The target is a beta/gamma crystallin 'Greek key' domain-containing protein from Streptomyces.

Target sequence: MRIRRTLRTAITSTVMTGVFVLGTGVASASSFLSWEGPQNTGRAKEVFACGCNNIDPNFRAAYRFKHTGQDATMYNQDNCQGQSHFTFHGSQESRDPFGWRSVFFHC

Starting antibody Fv, numbered sequentially along each chain: VH: QVQLQESGPGLVKPSQTLSLTCSFSGFSISSRAYDFGWIRQPSGKGLEWLAYISAEGRKNYNPSLKSRLTISKDTSKNQVSLKITSVTAADTAVYFCARSHGYIINYWGQGTLVTVSS VL: DIQMTQSTSSLSASVGDRVTITCRASQRIDDYLAWYQQKPGKAVKLLIYYATSLQSGVPSRFSGSGSGTDYTLTISSLQQEDFATYFCQQFYTPHPTFGQGTKLEIK

Modelled complex:
């Protein structure tokens, strides 16, 4: 069931075009950035859509949650399934790998 | 510079309560998205998780031991504790504390040996 | 709970050998697997997370592979400091479980 996506790059990449065309997706002011390499190295991907976002499985070696409006709830399963593990109420980052697979932004 | 240090009694008599404490340094246990847990290893045997507690205070216990376990957190001392009631020789083990993100254990303590002996 | 089985309890090998250690889960865990190194008197060390990802500071001679239920840890050229016990852990569920461990004895 679900959902999609996560694709902040699609949403942000199309900010120049998608905003004019669709504008229907709601983005959280908060965001979850995750890295492919340990110690916050290599490429990173960001998710920020309201509701559930899956985290790219190749980008789980480090993270930064930026809290600028919305809390975020973390899950160990895709599609925000199962019992939630933790809810961010403020910004936090880590250089250590994490087991979360999805994040729910509370808009 | 994250450090975890277990403290325990060393020797406990059967039927007594075993109390363990893990002291954390290099971060605060109150404001982070970490779980803090206890794992034990009897001599020559594998690892058995016992319990963990989240930064929000949610507790999870190994179901086979749940009736005997109590995990708690003291944020003012930056410590997590475990109690095991009614111990027997089967509770003799090295006890480790650990810090994890979403159940990946990123840091372990060095372990403390507890012997249950009559 | 998910049972983790390391069918070999000890292995002997010489410096320079390629060594593999296996771990089997009682159900699919979709790469939610970590490998740890345990040496006497030292804190347990995370080596591999998500089955194949190398933790920071771990030598490149260590690697992980596998999928589904069957996973391996490989040391491509064994060094004397690799004498230790190695165990796997699933983090697919909120109740983590560990393999029984494989003690690697050099020589």
């Amino acid at each position: 069931m679900r959902i999609r996506r996560t694709l902040r790059t699609a949403i942000t990449s199309t900010v120049m075009t998608g905003v004019f065309v669709l504008g229907t997706g709601v983005a959280s002011a908060s965001s979850f950035l995750s890295w492919e390499g340990p110690q916050n190295t290599g490429r990173a991907k960001e998710v920020f859509a309201c509701g559930c976002n899956n985290i790219d499985p190749n980008f789980r070696a480090a993270y930064r949650f930026k809290h600028t409006g919305q809390d975020a709830t973390m899950y160990n399963q895709d599609n925000c399934q199962g019992q939630s593990h933790f809810t961010f109420h403020g910004s936090q980052e880590s250089r250590d790998p994490f087991g979360w697979r999805s994040v729910f932004f509370h808009c | 510079q994250v450090q975890l240090q277990e403290s325990g009694p060393g020797l406990v008599k059967p039927s007594q309560t075993l109390s363990l404490t893990c002291s954390f340094s290099g971060f605060s246990i109150s404001s982070r998205a970490y779980d803090f847990g206890w794992i034990r290893q009897p001599s020559g045997k594998g690892l058995e998780w016992l319990a963990y507690i989240s930064a929000e205070g949610r507790k999870n216990y190994n179901p086979s031991l749940k009736s005997r376990l109590t995990i708690s957190k003291d944020t003012s001392k930056n410590q997590v504790s475990l109690k095991i009631t009614s111990v027997t020789a089967a509770d003799t083990a090295v006890y480790f504390c650990a810090r994890s993100h979403g159940y990946i254990i990123n840091y372990w303590g060095q372990g403390t040996l507890v012997t249950v002996s009559s | 709970d998910i049972q983790m089985t390391q069918s070999t309890s000890s292995l002997s090998a010489s410096v320079g050998d390629r060594v593999t250690i296996t771990c089997r889960a009682s159900q699919r865990i979709d790469d939610y697997l970590a490998w740890y190194q345990q040496k006497p008197g030292k804190a347990v060390k995370l080596l591999i997370y998500y089955a194949t990802s190398l933790q920071s500071g771990v030598p490149s001679r260590f690697s992980g592979s596998g999928s589904g239920t069957d996973y391996t840890l490989t040391i491509s050229s064994l060094q004397q400091e690799d004498f230790a016990t190695y165990f796997c852990q699933q983090f697919y569920t909120p109740h983590p479980t560990f393999g029984q461990g494989t003690k690697l004895e050099i020589k």

All structures and binding outcomes here were computed, and nothing was measured.

The first step was H to Q at heavy position 101, in CDR-H3. The histidine lay against target Y63, F98 and W100, hydrogen bonded to S94, and paired its backbone with that of G99. The mutant was a better predicted binder and was carried forward. Glutamine kept the contacts with target S94, F98 and G99 and added hydrogen bonds to the backbone of D96 and P97. Its flexible amide probably reached polar groups that the rigid ring could not.

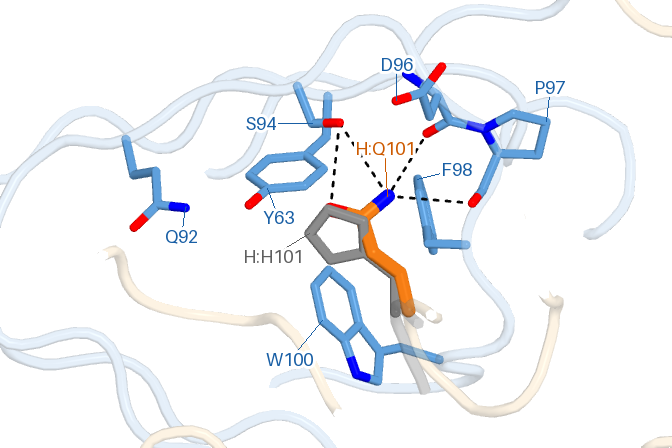
H to Q at heavy position 101, with the old side chain gray, the new one orange and target residues, including S94, D96 and F98, blue. Each close-up shows one of several predicted models, with close polar atoms joined by dashes; only those that persist from model to model count as bonds in the text.

The next step paired S to T at heavy position 31 (CDR-H1) with T to D at light position 93 (CDR-L3). The serine only grazed target Q92, and light T93 had no lasting contact. Predicted binding was stronger, and both mutations stayed. The new residues engaged the target no more than the old ones, so the contacts do not explain the gain.

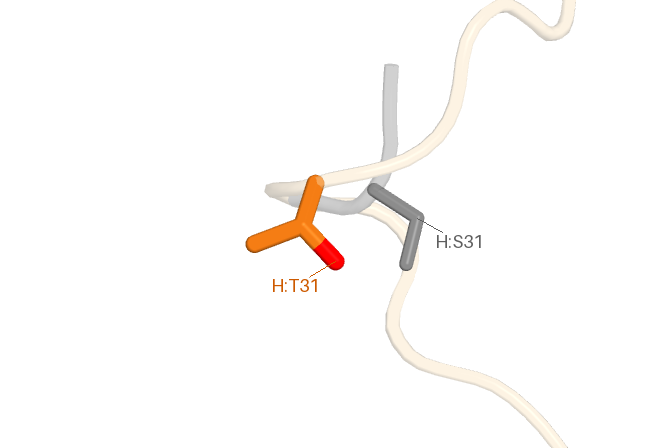
S to T at heavy position 31, with no target residue near enough to draw.

Then came R to K at heavy position 58, in CDR-H2, where arginine hydrogen bonded to the backbone of target S84 and H85. The variant ranked about level with the best design so far and was not adopted. Lysine merely brushed target Q83 and S84, suggesting that the arginine's bonds added little.

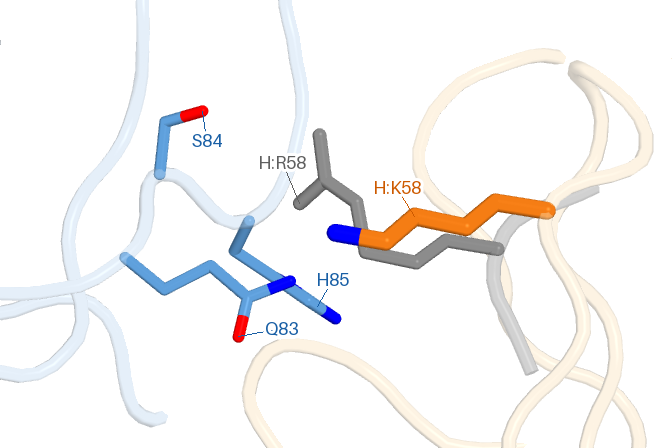
R to K at heavy position 58, beside target Q83, S84 and H85.

S to G at light position 56 removed a CDR-L2 side chain that rested on target P38. Predicted binding was essentially unchanged, and serine remained. Glycine hardly reached the proline, so this small contact seemed dispensable.

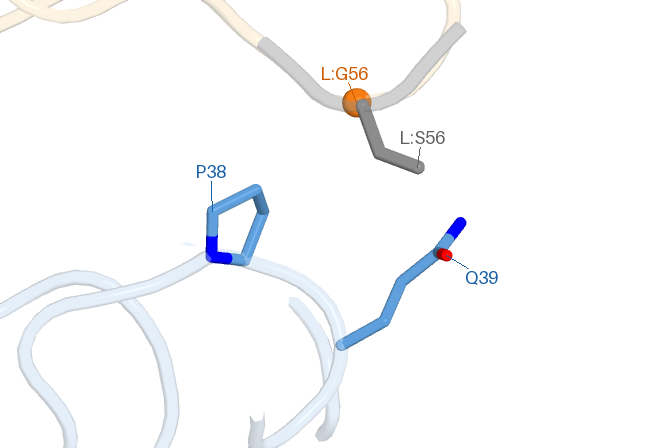
S to G at light position 56, near target P38 and Q39.

The following step combined G to N at heavy position 102, Y to R at light position 49 and S to R at light position 56. The CDR-H3 glycine skimmed target N76, H85, G99 and W100, the framework tyrosine lay against A61 and P97, and the serine met P38. This was a far poorer predicted binder and was dropped. It could not be placed on the target with confidence, so its contacts are unknown. Crowding at the glycine site or loss of the aromatic ring could have contributed.

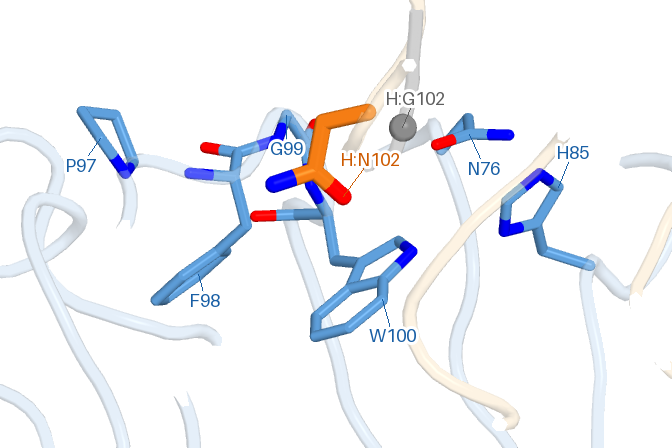
G to N at heavy position 102, laid onto the earlier design's pose near target N76, H85, G99 and W100.

L to F at light position 54 changed a CDR-L2 residue at the fringe of target P38. The ranking hardly moved, and leucine was retained. Phenylalanine made the same marginal contact, probably sitting too far out for extra hydrophobic surface to matter.

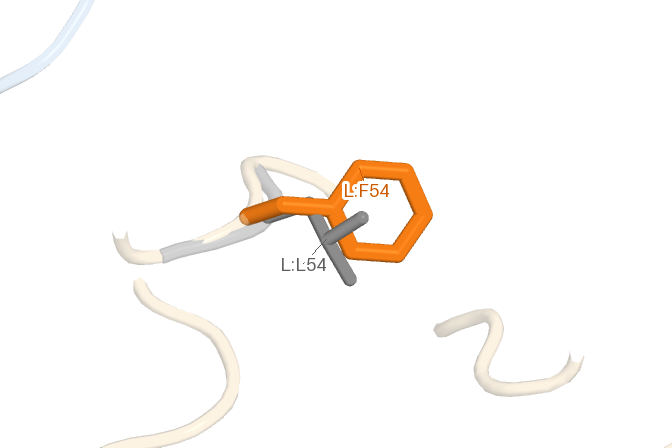
L to F at light position 54, with no target residue within drawing distance.

Next was A to L at heavy position 33, in CDR-H1, where the methyl group nestled against target F86, F88 and W100. Predicted binding was much weaker, so alanine stayed. Leucine still met target F86 and F88 but touched Q92 in place of W100. This aromatic cluster probably had room for a methyl group but not for a bulky branched side chain.

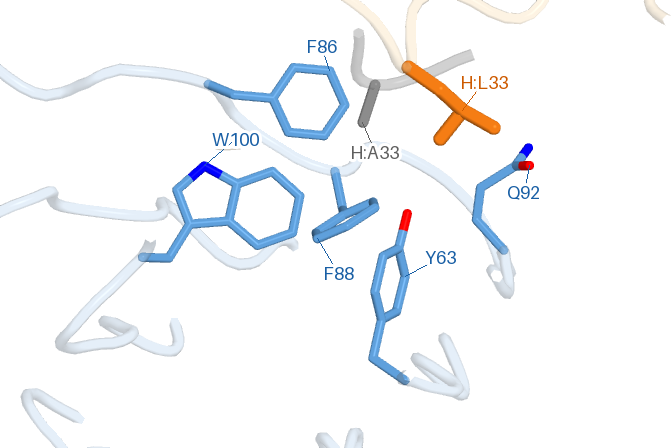
A to L at heavy position 33, among target F86, F88, Q92 and W100.

Y to N at light position 49 replaced the framework ring that covered target A61 and P97. The mutant ranked lower and was set aside. Asparagine retained only P97. Nearby, light Y32 traded its hydrogen bond to target R60 for one to the N76 backbone, light Y50 gained one to the target G99 backbone, and light Y92 lost its backbone bond to target R101. A broad ring likely suited this nonpolar patch better than a short amide.

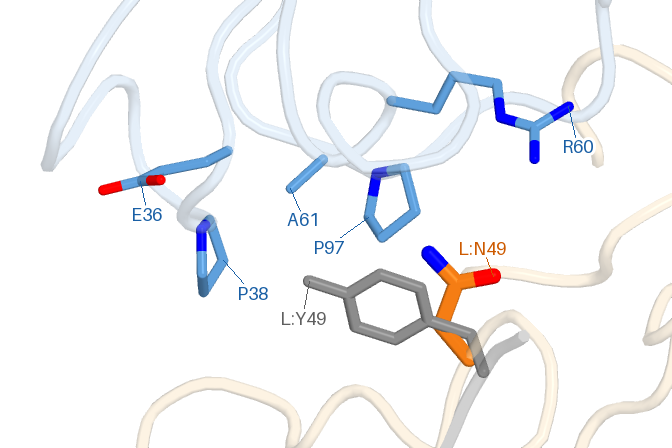
Y to N at light position 49, near target R60, A61 and P97.

Another step joined Q to Y at heavy position 101 with Y to A at light position 32, in CDR-L1. The glutamine bonded to target S94 and the backbone of D96, P97 and G99 while touching F98 and W100. The light tyrosine hydrogen bonded to target R60 and R101. The pair ranked far lower and was discarded. Heavy Y101 made broad contact, including with target Y63, but lacked the D96 and P97 backbone bonds, and light A32 had no stable contact. Either loss could have mattered, and new backbone bonds elsewhere apparently did not compensate.

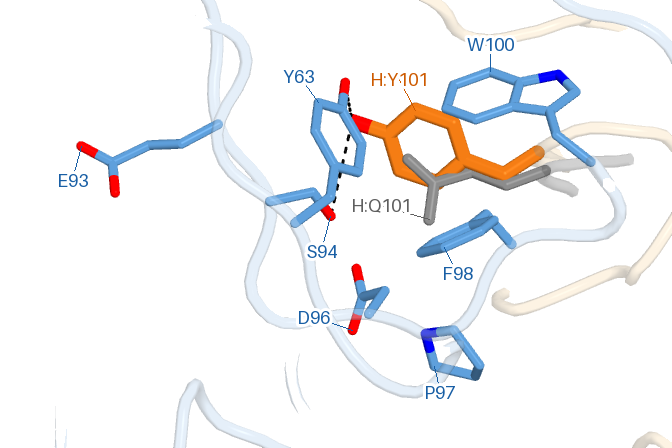
Q to Y at heavy position 101, with target Y63, S94, D96, P97, F98 and W100.

I to L at heavy position 104 moved the branch point of a CDR-H3 side chain lying on target P97, F98 and G99. This gave a better predicted binder, which became the best design so far. Leucine kept P97 and F98, and heavy R32 came to rest on target F86, while contacts from heavy D35, heavy R58 and light Y92 were lost. Leucine's shape may have fitted more comfortably, but the contacts offer no clear explanation.

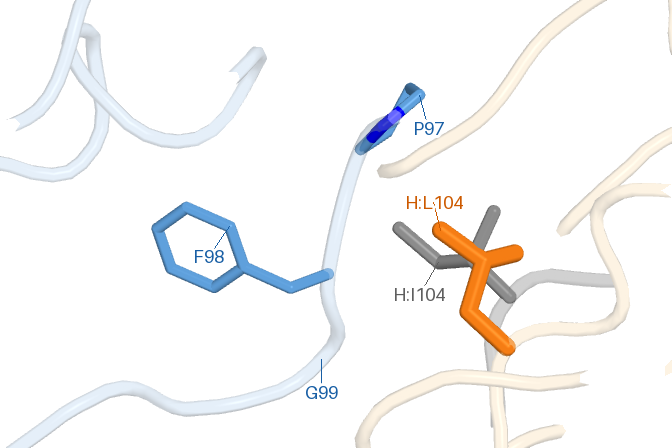
I to L at heavy position 104, beside target P97, F98 and G99.

R to Q at heavy position 99, G to S at heavy position 102 and F to M at light position 91 were then made together. In CDR-H3, the arginine formed a salt bridge with target D96 and the glycine backbone bonded to N76. The CDR-L3 phenylalanine leaned on target G99. Predicted binding was far weaker, and none was kept. Serine bonded to target N76 and touched G99 and W100, but glutamine and methionine scarcely reached their partners. Heavy Y34 gained bonds to target S94 and D96, while heavy Q101 lost its backbone pairing with target G99. The missing salt bridge or a displaced loop are plausible causes, though neither was isolated.

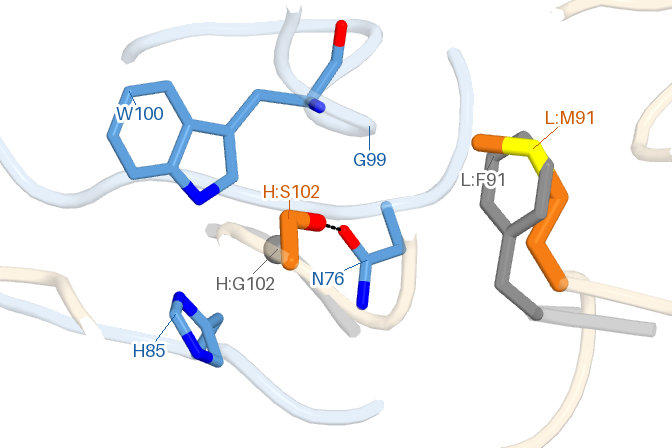
G to S at heavy position 102 and F to M at light position 91, near target N76, H85, G99 and W100.

The next mutations were R to S at heavy position 32 (CDR-H1) and S to N at heavy position 54 (CDR-H2). The arginine touched target F86, whereas heavy S54 had no consistent partner. The variant ranked higher, and both were carried forward. Heavy S32 kept the F86 contact and hydrogen bonded to target Q92, heavy N54 reached the backbone of target H85, and heavy R58 regained its bond to the target S84 backbone. Compact polar residues seemed to suit these strands, though the credit cannot be divided.

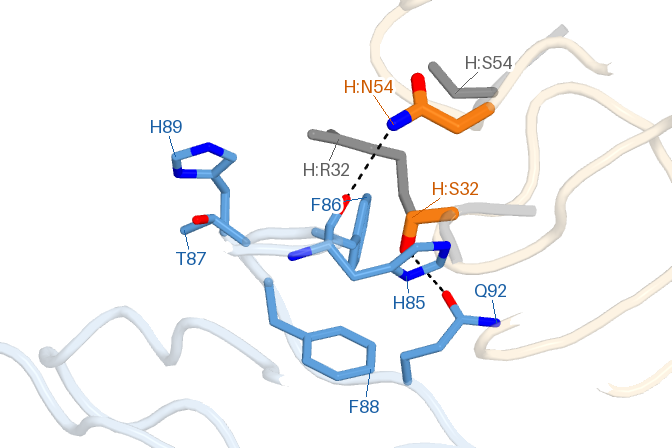
R to S at heavy position 32 and S to N at heavy position 54, near target H85, F86 and Q92.

T to Q at heavy position 31 came with R to K at heavy position 58 and H to P at light position 95 (CDR-L3). The threonine grazed target Q92, the arginine bonded to the S84 backbone, and the histidine had no regular contact. Predicted binding was stronger, making this the best design so far. None of the new residues gripped the target, but heavy Q101 settled against target Y63 and light Y92 recovered its backbone bond to target R101, while heavy G102 lost its bond to target N76. The benefit was probably indirect, and lysine alone had earlier made little difference.

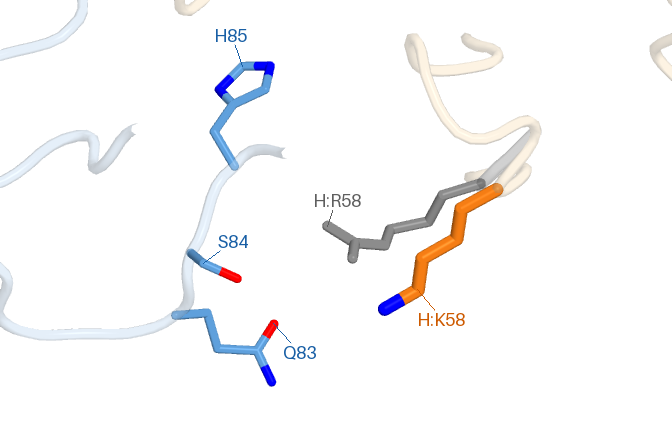
R to K at heavy position 58, with target Q83, S84 and H85.

E to R at heavy position 56 (CDR-H2) was tried alongside Y to F at light position 92 (CDR-L3). The glutamate lay on target F86 and bonded to the T87 backbone, while the tyrosine rested against target R101 and bonded to it through its own backbone. The result was a poorer predicted binder and was not kept. Phenylalanine preserved the tyrosine's contacts, but arginine lost the T87 bond, and heavy A55 came away from target F86. That points toward the charge reversal without proving it responsible.

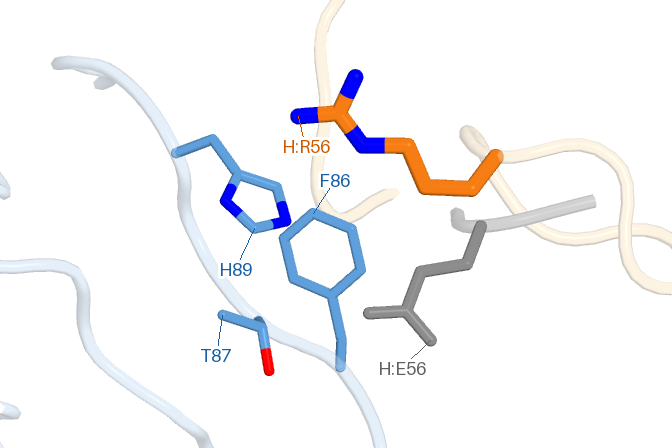
E to R at heavy position 56, near target F86, T87 and H89.

A heavy chain step made E to Y at position 56, Y to L at position 103 and Y to H at position 107. The glutamate contacted target F86 and T87. In CDR-H3, heavy Y103 covered target N76 and H85, and heavy Y107 both touched and hydrogen bonded to target D96. The combination ranked lower and was dropped. Heavy Y56 kept the glutamate's contacts and added target H89, but leucine lost H85, histidine kept only the hydrogen bond, and heavy Q101 stopped packing against target Y63. Losses around CDR-H3 may have outweighed the added contact.

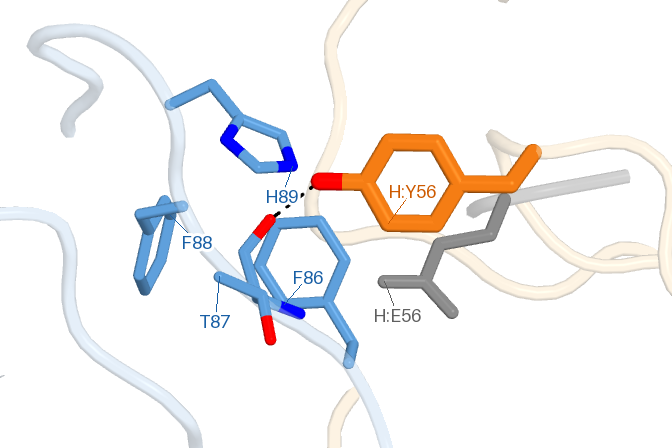
E to Y at heavy position 56, beside target F86, T87, F88 and H89.

A to L at heavy position 33 came up again, now with serine as its neighbor and the alanine still against target F86, F88 and W100. Predicted binding was weaker, and alanine was retained. Leucine again exchanged target W100 for Q92, while heavy S32 lost its bonds to target Q92 and heavy Q101 its bond to target Y63. The repeat supported the idea of a size limit here.

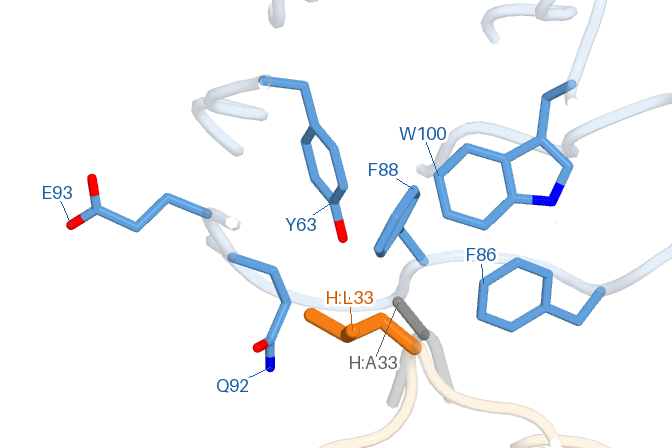
A to L at heavy position 33, with target Y63, F86, F88, Q92 and W100.

Also on the heavy chain, S to E at position 32, E to L at position 56 and Y to N at position 103 were combined. The serine bonded to target Q92, the glutamate engaged F86 and T87, and the tyrosine covered N76 and H85. This made a poorer predicted binder, which was set aside. Heavy E32 reached target F88 and H89 and kept a backbone bond to Q92, but leucine and asparagine made only faint contact, and heavy A55 lost target F86. Thinner coverage of that strand was a likely cause.

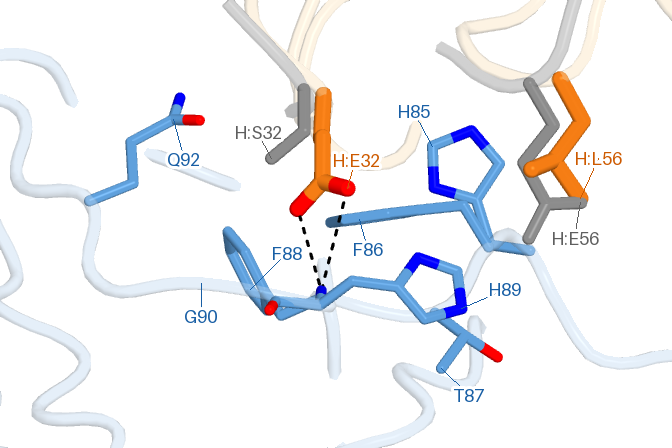
S to E at heavy position 32 and E to L at heavy position 56, near target F86, T87, F88, H89 and Q92.

Q to Y at heavy position 101 was then paired with Y to T at light position 32. The glutamine bonded to target Y63, S94 and the backbone of D96, P97 and G99, and the tyrosine to R60 and R101. The variant ranked far below the best design so far and was discarded. Heavy Y101 lacked the hydrogen bonds to target Y63, D96 and P97, and threonine held only target R101. Light D30 also approached the like-charged target D78, and heavy S32 lost its bonds to target Q92. Ring packing probably could not replace the amide's bonds, although heavy Y101 was never tested with light Y32 intact.

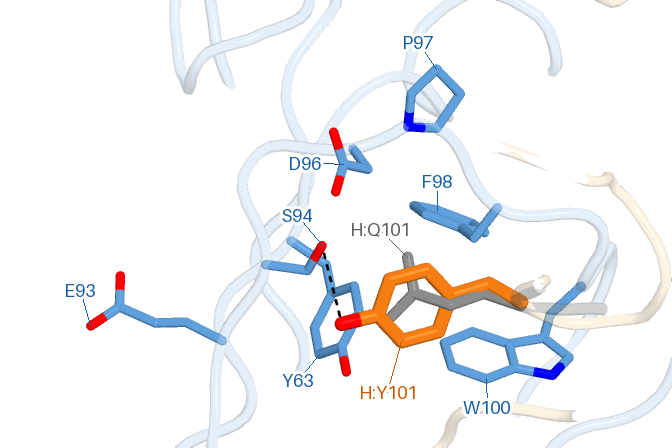
Q to Y at heavy position 101, among target Y63, S94, D96, P97, F98 and W100.

The overall best design carried heavy Q31, S32, N54, K58, Q101 and L104 with light D93 and P95. It was a far better predicted binder than the start, with a confidently modelled interface.

Final sequence: VH: QVQLQESGPGLVKPSQTLSLTCSFSGFSISQSAYDFGWIRQPSGKGLEWLAYINAEGKKNYNPSLKSRLTISKDTSKNQVSLKITSVTAADTAVYFCARSQGYLINYWGQGTLVTVSS VL: DIQMTQSTSSLSASVGDRVTITCRASQRIDDYLAWYQQKPGKAVKLLIYYATSLQSGVPSRFSGSGSGTDYTLTISSLQQEDFATYFCQQFYDPPPTFGQGTKLEIK

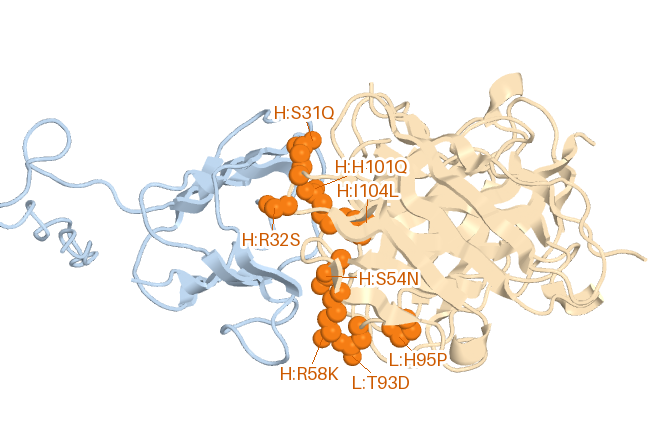
The final complex, with the target pale blue, the binder pale orange and side chains that differ from the start as orange spheres.

The predictions favored an interface centered on CDR-H3 and the target stretch from S94 to W100. Glutamine suited heavy position 101, where it bonded to the target backbone, and leucine suited heavy position 104, against target P97 and F98. The best design also kept heavy R99, N106 and Y107 around target D96, glycine at heavy position 102, and heavy Y103 over target N76 and H85.

Along target H85 to Q92, the predictions favored a tiny side chain at heavy position 33, supported by hydrogen bonding from heavy S32, D35 and E56. On the light chain they favored tyrosines, at position 49 for target A61 and P97 and at position 32 for target R60 and R101. The clearest things to avoid were leucine's bulk at heavy position 33 and a short amide at light position 49. With less certainty, because those mutations came in groups, the predictions also disfavored enlarging heavy Q101 or G102, removing the heavy R99 salt bridge, and replacing heavy E56, heavy Y103 or light Y32.